The nanobody covered a largely polar surface of a WYL domain-containing protein from Companilactobacillus, where two helical stretches and neighbouring loops presented acidic side chains among exposed tyrosines.

Target sequence: MQKIQNDYEKNYHDIKFECTLTKLGVELFYKNNYPNMYLKKVNKVYYLYGGYNQEEFDYMVQYLITLGNNVKINYPQELKDAYLAELKRIIAQY

Starting nanobody: QVQLVESGGGLVQAGDSLRLSCAASGRNFKKARYGWFRQALGKEREFVAVIRVRKGNTYYTDSVKGRFTISRDNAKNTVYLQMNSLKPEDTAVYYCARLKFGAGDKYYLPSFYEYWGQGTQVTVSS

This is the structural model for those sequences.
């Protein structure tokens, strides 16, 4: 029986996201994962998906940076853009 | 870093009210979630209430619903617990805590809180 979320829980994670992971990305997720992030495998492809909100946005970007080249952000576009902007800032240090 | 300081505890009679305050220092008050926990003598720390500061939505453990209200004041970086209709069973040390970012729906678990106050004693006599 699936747990029924209360109204607080339903109203907390209003932005959905999805990423494609490499096999190593899946291993990294198992080593350091967080609530409301889930894995699925569809046709031999691994996906990381779940929800977040604006308070967690910077946290989400930093978490996804830790996955390195083992993650590809599918949506939302705002998250992808922020991830790419953070990579540009990292490169600019050199 | 973040420091949390509770105040407002004391000795009261059953049926009385108390208001606890939790003054928060440090960054990101408006982005954070705060919880109240309590620990009675000889028992484990238990969840009481949580607030999402940005939007003000709240959740309560069943035994305090309708009697306790968690709230915040953004100007003072302070979280409150208004406790009405107090019962002897509410006797405990009350702790304010700040939830980790990324904790999701685990607001009821102490291990998902990264900063804790020192606690304030609430004693409710018959």
């Amino acid at each position: 029986m699936q747990k029924i979320q209360n109204d607080y829980e339903k109203n907390y994670h209003d932005i959905k996201f999805e990423c494609t992971l490499t096999k190593l990305g899946v291993e990294l997720f198992y080593k350091n994962n967080y609530p409301n992030m889930y894995l699925k495998k569809v046709n031999k492809v691994y996906y990381l998906y779940g929800g977040y909100n604006q308070e967690e946005f910077d946290y989400m970007v930093q978490y996804l940076i830790t996955l390195g080249n083992n993650v590809k952000i599918n949506y939302p576009q705002e998250l992808k853009d922020a991830y790419l902007a953070e990579l540009k800032r990292i490169i600019a240090q050199y | 870093q973040v420091q949390l300081v509770e105040s407002g505890g004391g000795l009261v009679q059953a049926g009385d009210s108390l208001r606890l305050s939790c003054a928060a220092s440090g960054r990101n008050f408006k982005k954070a979630r705060y919880g109240w926990f309590r620990q009675a003598l000889g028992k484990e720390r238990e969840f009481v209430a949580v607030i999402r500061v940005r939007k003000g939505n709240t959740y309560y453990t069943d035994s305090v619903k309708g009697r306790f209200t968690i709230s915040r004041d953004n100007a003072k970086n302070t979280v409150y617990l208004q406790m009405n209709s107090l019962k002897p069973e509410d006797t405990a040390v009350y702790y304010c805590a700040r939830l980790k970012f990324g904790a999701g729906d685990k607001y009821y678990l102490p291990s998902f809180y990264e900063y804790w106050g020192q606690g304030t004693q609430v004693t409710v006599s018959s």

Residues are numbered sequentially along each chain, not by an antibody scheme, and belong to the binder unless assigned to the target. Initially, CDR1 and CDR2 faced the target's Tyr8, Tyr12, Glu55 and Asp58, while CDR3 reached its Glu9, Pro35 and Tyr59. All structures and binding outcomes here were predicted, with no experimental measurements behind them.

## Candidate 1: position 106

I would call Lys106 to Ile a heavy loss for predicted binding. This CDR3 lysine had rested against the target's Pro35, whereas the variant could not be placed reliably. A branched side chain may have been a poor replacement for a long, flexible one. The starting design remained the running best.

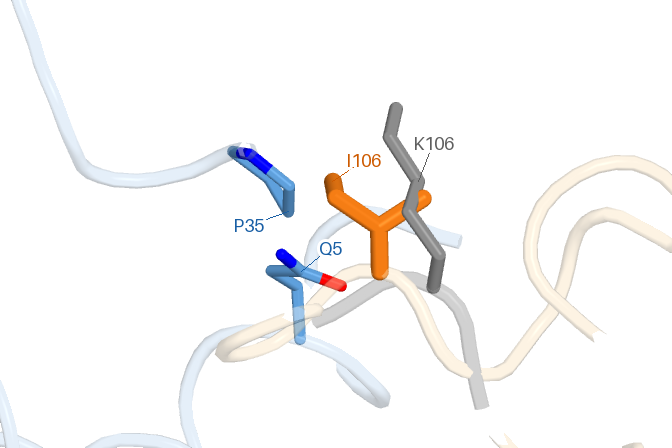
Lys106 to Ile near target Gln5 and Pro35, with the old side chain gray, the new one orange and target residues blue. Dashes in these pictures mark polar contacts in a single prediction; the text counts only contacts that most of the models share.

## Candidate 2: positions 54 and 105

Carrying Arg54 to Phe and Asp105 to Asn, the binder was predicted to attach more firmly. In CDR2, Phe54 kept the arginine's packing against the target's Gln54 and Glu55, without the salt bridge. In CDR3, Asn105 gave up hydrogen bonds to the target's Gln5 and Asn36 but removed a negative charge near its Glu9, plausibly relieving repulsion. The pose shifted, bringing Phe101 against the target's Glu56 and Met60, and Phe112 against its Asn33. Neither substitution could be credited alone, and both were carried forward.

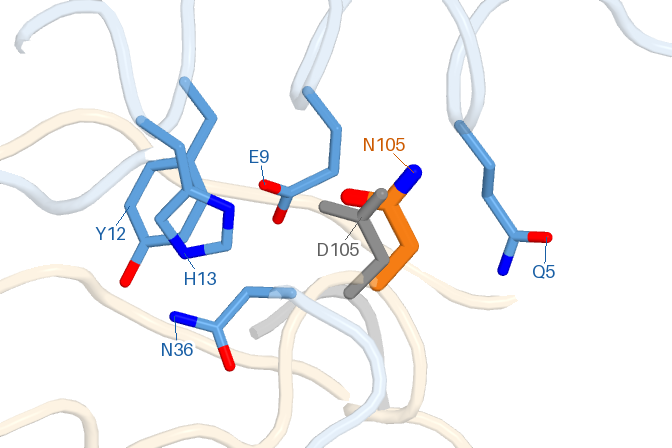
Asp105 to Asn beside target Gln5, Glu9, Tyr12 and Asn36.

## Candidate 3: positions 51 and 57

Relative to the running best, Ile51 to Leu with Asn57 to Glu probably bound far worse in the model. In CDR2, Ile51 had made no lasting target contact, while Asn57 had leaned on the target's Tyr8. No dependable pose emerged. Added negative charge might have suited this acidic surface poorly, but the two effects were inseparable.

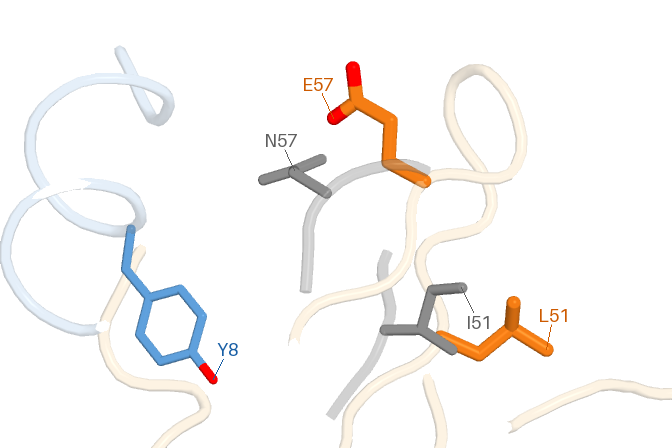
Asn57 to Glu and Ile51 to Leu, with target Tyr8.

## Candidate 4: position 102

Gly102 to Thr counted as a major setback for predicted binding. The CDR3 glycine had only grazed the target's Asn33 to Asn36 loop and Glu56. With no credible pose for the variant, the contacts offered no explanation.

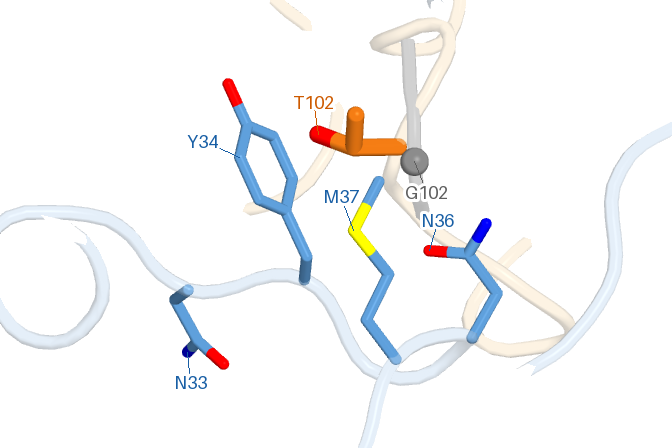
Gly102 to Thr, overlaid on the earlier pose beside target Asn33, Tyr34, Asn36 and Met37.

## Candidate 5: position 31

With Lys31 to Phe, the binder was expected to hold much less firmly. This CDR1 lysine had lain against the target's Glu55 and formed a salt bridge with its Asp58. An uncharged ring could not replace that pairing, which may explain why no convincing complex was found.

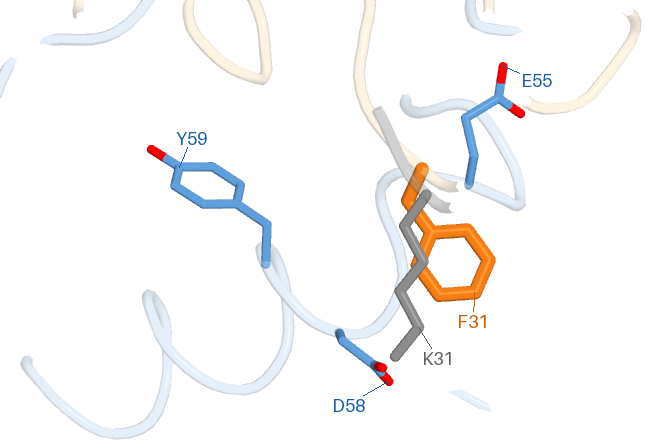
Lys31 to Phe near target Glu55, Asp58 and Tyr59.

## Candidate 6: position 54

Against the running best, Phe54 to Asn was predicted to bind worse. Asparagine still touched the target's Glu55 but no longer its Gln54, and Phe112 lost the target's Asn33. Phenylalanine and arginine had both spanned Gln54 and Glu55, suggesting that reach mattered here.

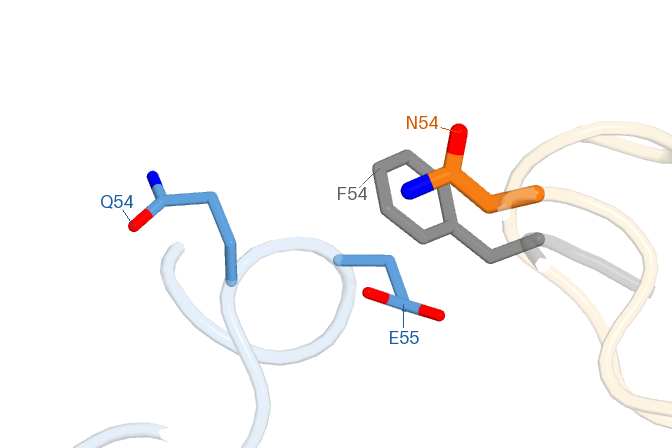
Phe54 to Asn beside target Gln54 and Glu55.

## Candidate 7: positions 102 and 112

I would judge Gly102 to Ala with Phe112 to Leu a severe loss for modelled binding. Phe112, in CDR3, had covered the target's Asn33 and Pro35, with Gly102 skimming the same loop. The variant had no trustworthy pose, and either substitution might have been responsible.

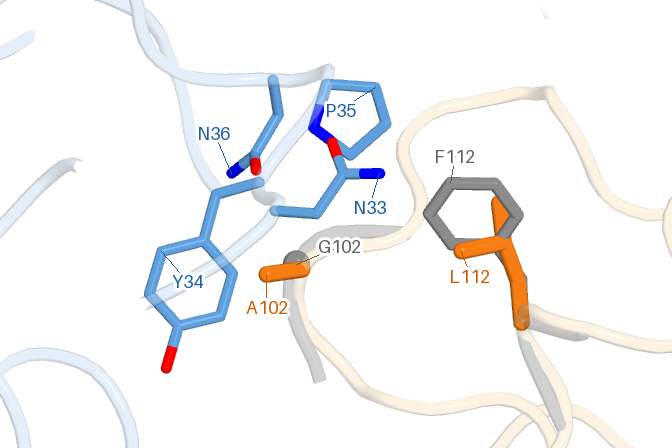
Gly102 to Ala and Phe112 to Leu, overlaid on the earlier pose beside target Asn33 through Asn36.

## Candidate 8: position 112

Carrying Phe112 to Thr, the binder was predicted to attach far less firmly, and its position became uncertain. Aromatic rings stack well against proline, and a small, polar threonine presumably could not cover the target's Pro35 and Asn33 as phenylalanine had.

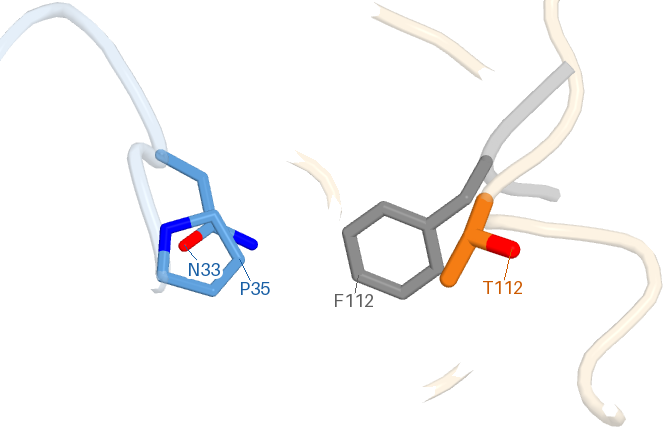
Phe112 to Thr near target Asn33 and Pro35.

## Candidate 9: position 112

Compared with the running best, Phe112 to Gln gave much weaker computed binding. Glutamine left the target's Asn33 and only brushed its Pro35. Lys106 also lost that proline, and Phe101 lost the target's Glu56 and Met60. The ring thus appeared to support a wider stretch of CDR3.

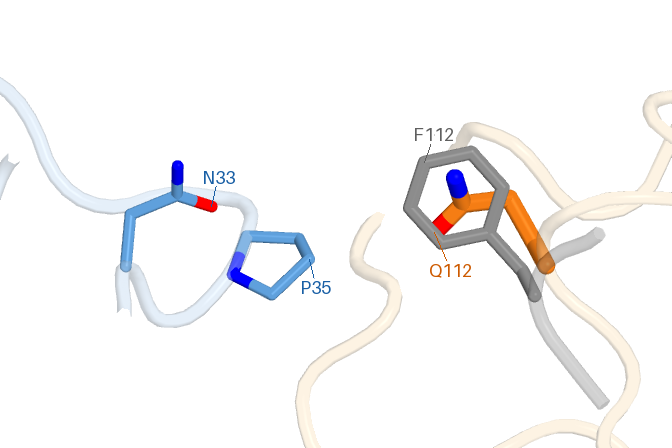
Phe112 to Gln near target Asn33 and Pro35.

## Candidate 10: position 33

I would count Arg33 to Tyr as a loss for predicted binding. The CDR1 tyrosine still lay against the target's Tyr12, but hydrogen-bonded to its Asn53 instead. The Gly102 backbone gained a hydrogen bond to the target's Glu56, while Phe112 lost its hold on the target's Asn33. Removing positive charge near an acidic surface may have outweighed the new bonds.

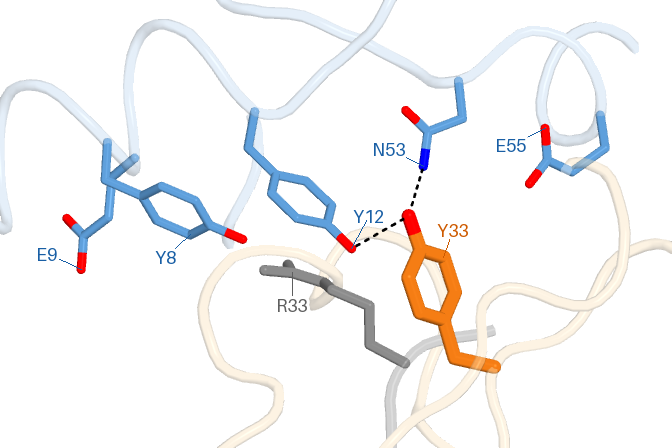
Arg33 to Tyr among target Tyr8, Tyr12, Asn53 and Glu55.

## Candidate 11: positions 54 and 105

With Phe54 to Arg and Asn105 to Arg, the binder was expected to hold far more weakly, and no reliable pose was obtained. Position 54 had accommodated arginine at the start, so suspicion fell on the bulkier residue at 105, where asparagine had scarcely met the target's Glu9 and Tyr12. That effect was not isolated, but extra positive charge was evidently not enough.

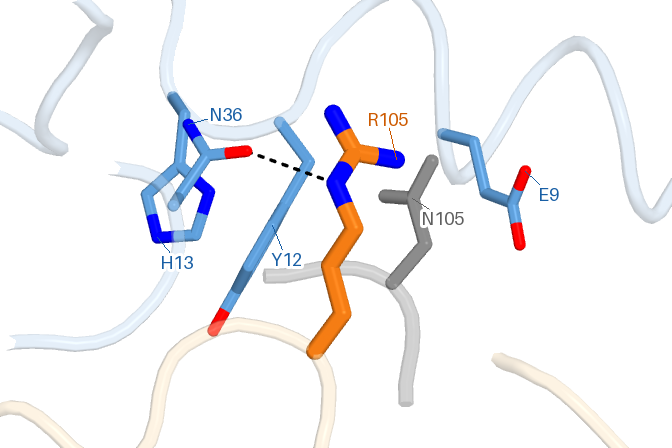
Asn105 to Arg near target Glu9, Tyr12, His13 and Asn36.

## Candidate 12: position 102

Relative to the running best, Gly102 to Leu was predicted to bind better. Where glycine had made only glancing contact, leucine nestled against the target's Tyr34, Asn36, Glu56, Tyr59 and Met60. It apparently filled a partly hydrophobic recess that the shorter threonine and alanine could not. Arg33 also moved from the target's Tyr12 to its Tyr8, Asn53 and Glu55. Leu102 was carried forward.

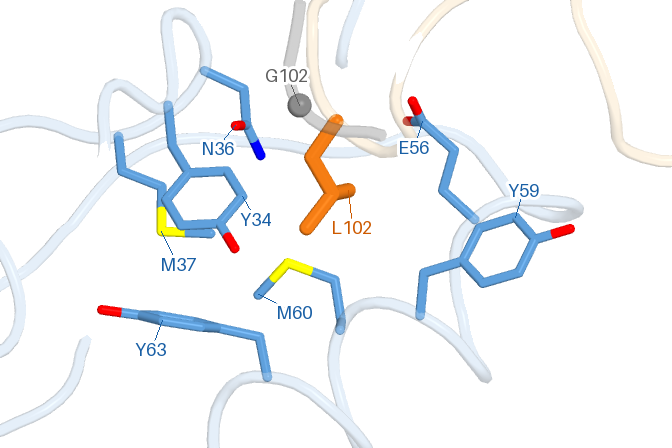
Gly102 to Leu among target Tyr34, Asn36, Glu56, Tyr59 and Met60.

## Candidate 13: positions 59 and 106

I would call Tyr59 to Val with Lys106 to Asn a step back in predicted binding. In a shifted pose, CDR2 position 59 touched the target's Tyr8 instead of its Asn6, and Asn106 hardly reached its Pro35. Arg33 lost its recently gained contacts, although Arg52 and Asn57 found new ones. Either shortened side chain could have caused the decline.

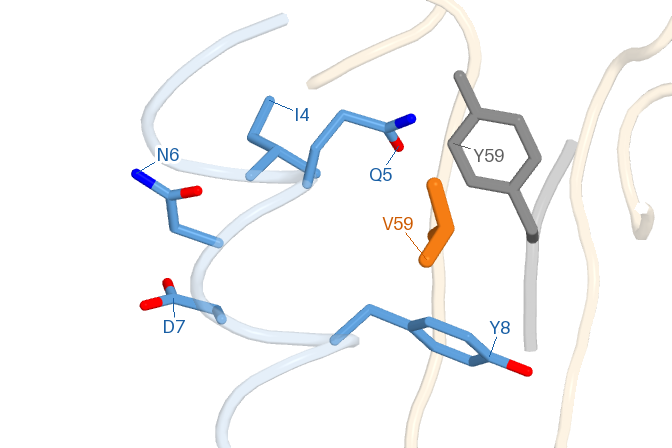
Tyr59 to Val near target Asn6 and Tyr8.

## Candidate 14: position 51

Carrying Ile51 to Lys, the binder was predicted to attach much less firmly, with no well-defined pose. Isoleucine had scarcely touched the target's Tyr8, so lost contact was an unlikely cause. This residue usually points into the nanobody core, where a charge could have unsettled CDR2.

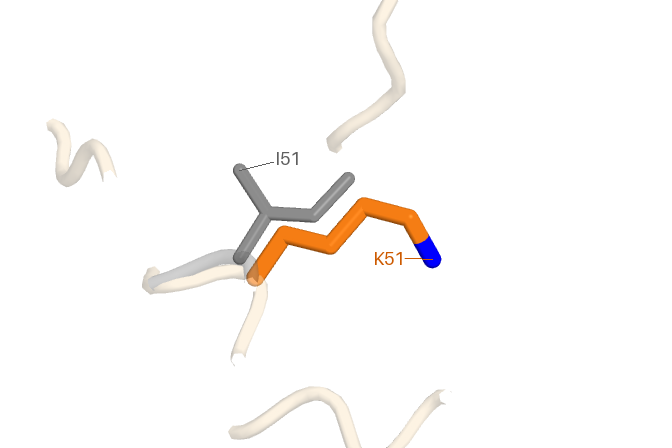
Ile51 to Lys, overlaid on the earlier pose, with no target residue close enough to draw.

## Candidate 15: position 102

Against the running best, Leu102 to Ser bound far worse in the prediction. Serine only skimmed the target's Tyr34 and Pro35, abandoning the rest of leucine's site. The pose moved, Arg33 returned to the target's Tyr12, and Lys31 lost its salt bridge to the target's Asp58. This supported the view that the recess needed hydrophobic bulk.

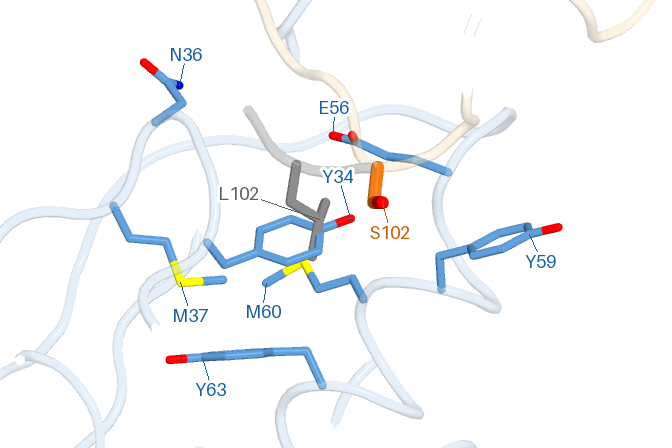
Leu102 to Ser among target Tyr34, Asn36, Glu56, Tyr59 and Met60.

## Candidate 16: position 107

I would call Tyr107 to Met roughly neutral for predicted binding. The CDR3 methionine kept contact with the target's Tyr8 but not its Glu9. Arg33 lost its bonds to the target's Asn53 and Glu55, and Val50 left its Tyr8, suggesting these contacts were dispensable. Tyr107 was retained.

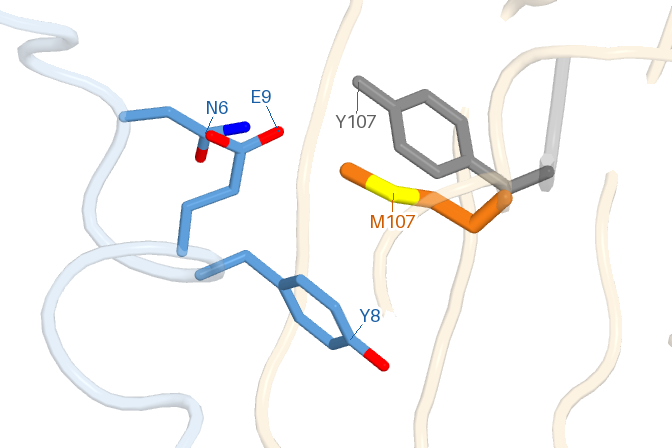
Tyr107 to Met near target Asn6, Tyr8 and Glu9.

## Candidate 17: position 50

With Val50 to Phe, the binder was predicted to hold more firmly. The CDR2 valine had touched the target's Tyr8, yet phenylalanine made no persistent target contact. Instead the pose shifted: Arg33 released the target's Tyr8, Asn53 and Glu55, while Arg52 and Lys55 formed salt bridges with its Asp14. The benefit therefore seemed indirect, perhaps arising from repositioned loops. Phe50 was kept.

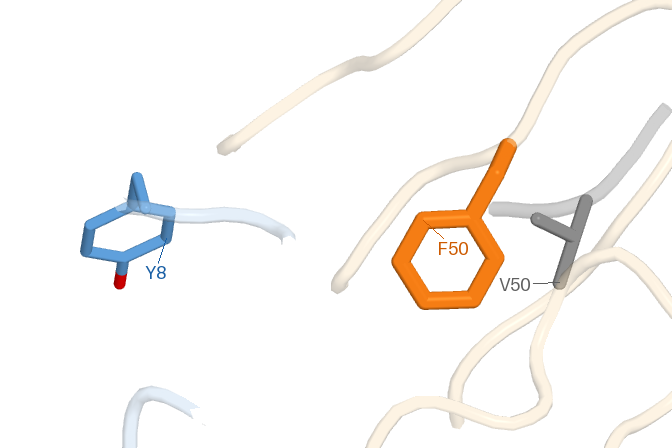
Val50 to Phe, with target Tyr8.

## The resulting design

The best design combined Val50 to Phe, Arg54 to Phe, Gly102 to Leu and Asp105 to Asn. It was predicted to bind far better than the starting nanobody, through a confidently modelled interface.

Final sequence: QVQLVESGGGLVQAGDSLRLSCAASGRNFKKARYGWFRQALGKEREFVAFIRVFKGNTYYTDSVKGRFTISRDNAKNTVYLQMNSLKPEDTAVYYCARLKFLAGNKYYLPSFYEYWGQGTQVTVSS

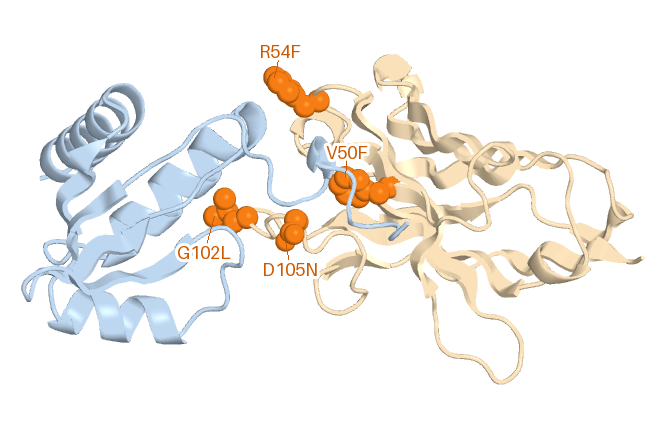
The final complex, with the target pale blue, the binder pale orange and side chains differing from the start as orange spheres.

The predictions favored hydrophobic packing from CDR3: leucine at 102 against the target's Tyr34, Tyr59 and Met60, Phe101 on its Tyr59, and an aromatic ring at 112, alongside Lys106, over its Pro35. Around these, they favored basic residues paired with target acids: Lys31 with Asp58, Arg33 with Glu56, Arg52 with Asp14 and Glu55, and Lys55 with Asp14. A large side chain suited position 54 and phenylalanine suited 50, while neutral asparagine at 105 was supported only together with Phe54. Position 107 tolerated methionine. The predictions argued against small polar residues at 54, 102 or 112, aromatic replacements for the positive charges at 31 and 33, isoleucine at 106, and lysine at 51.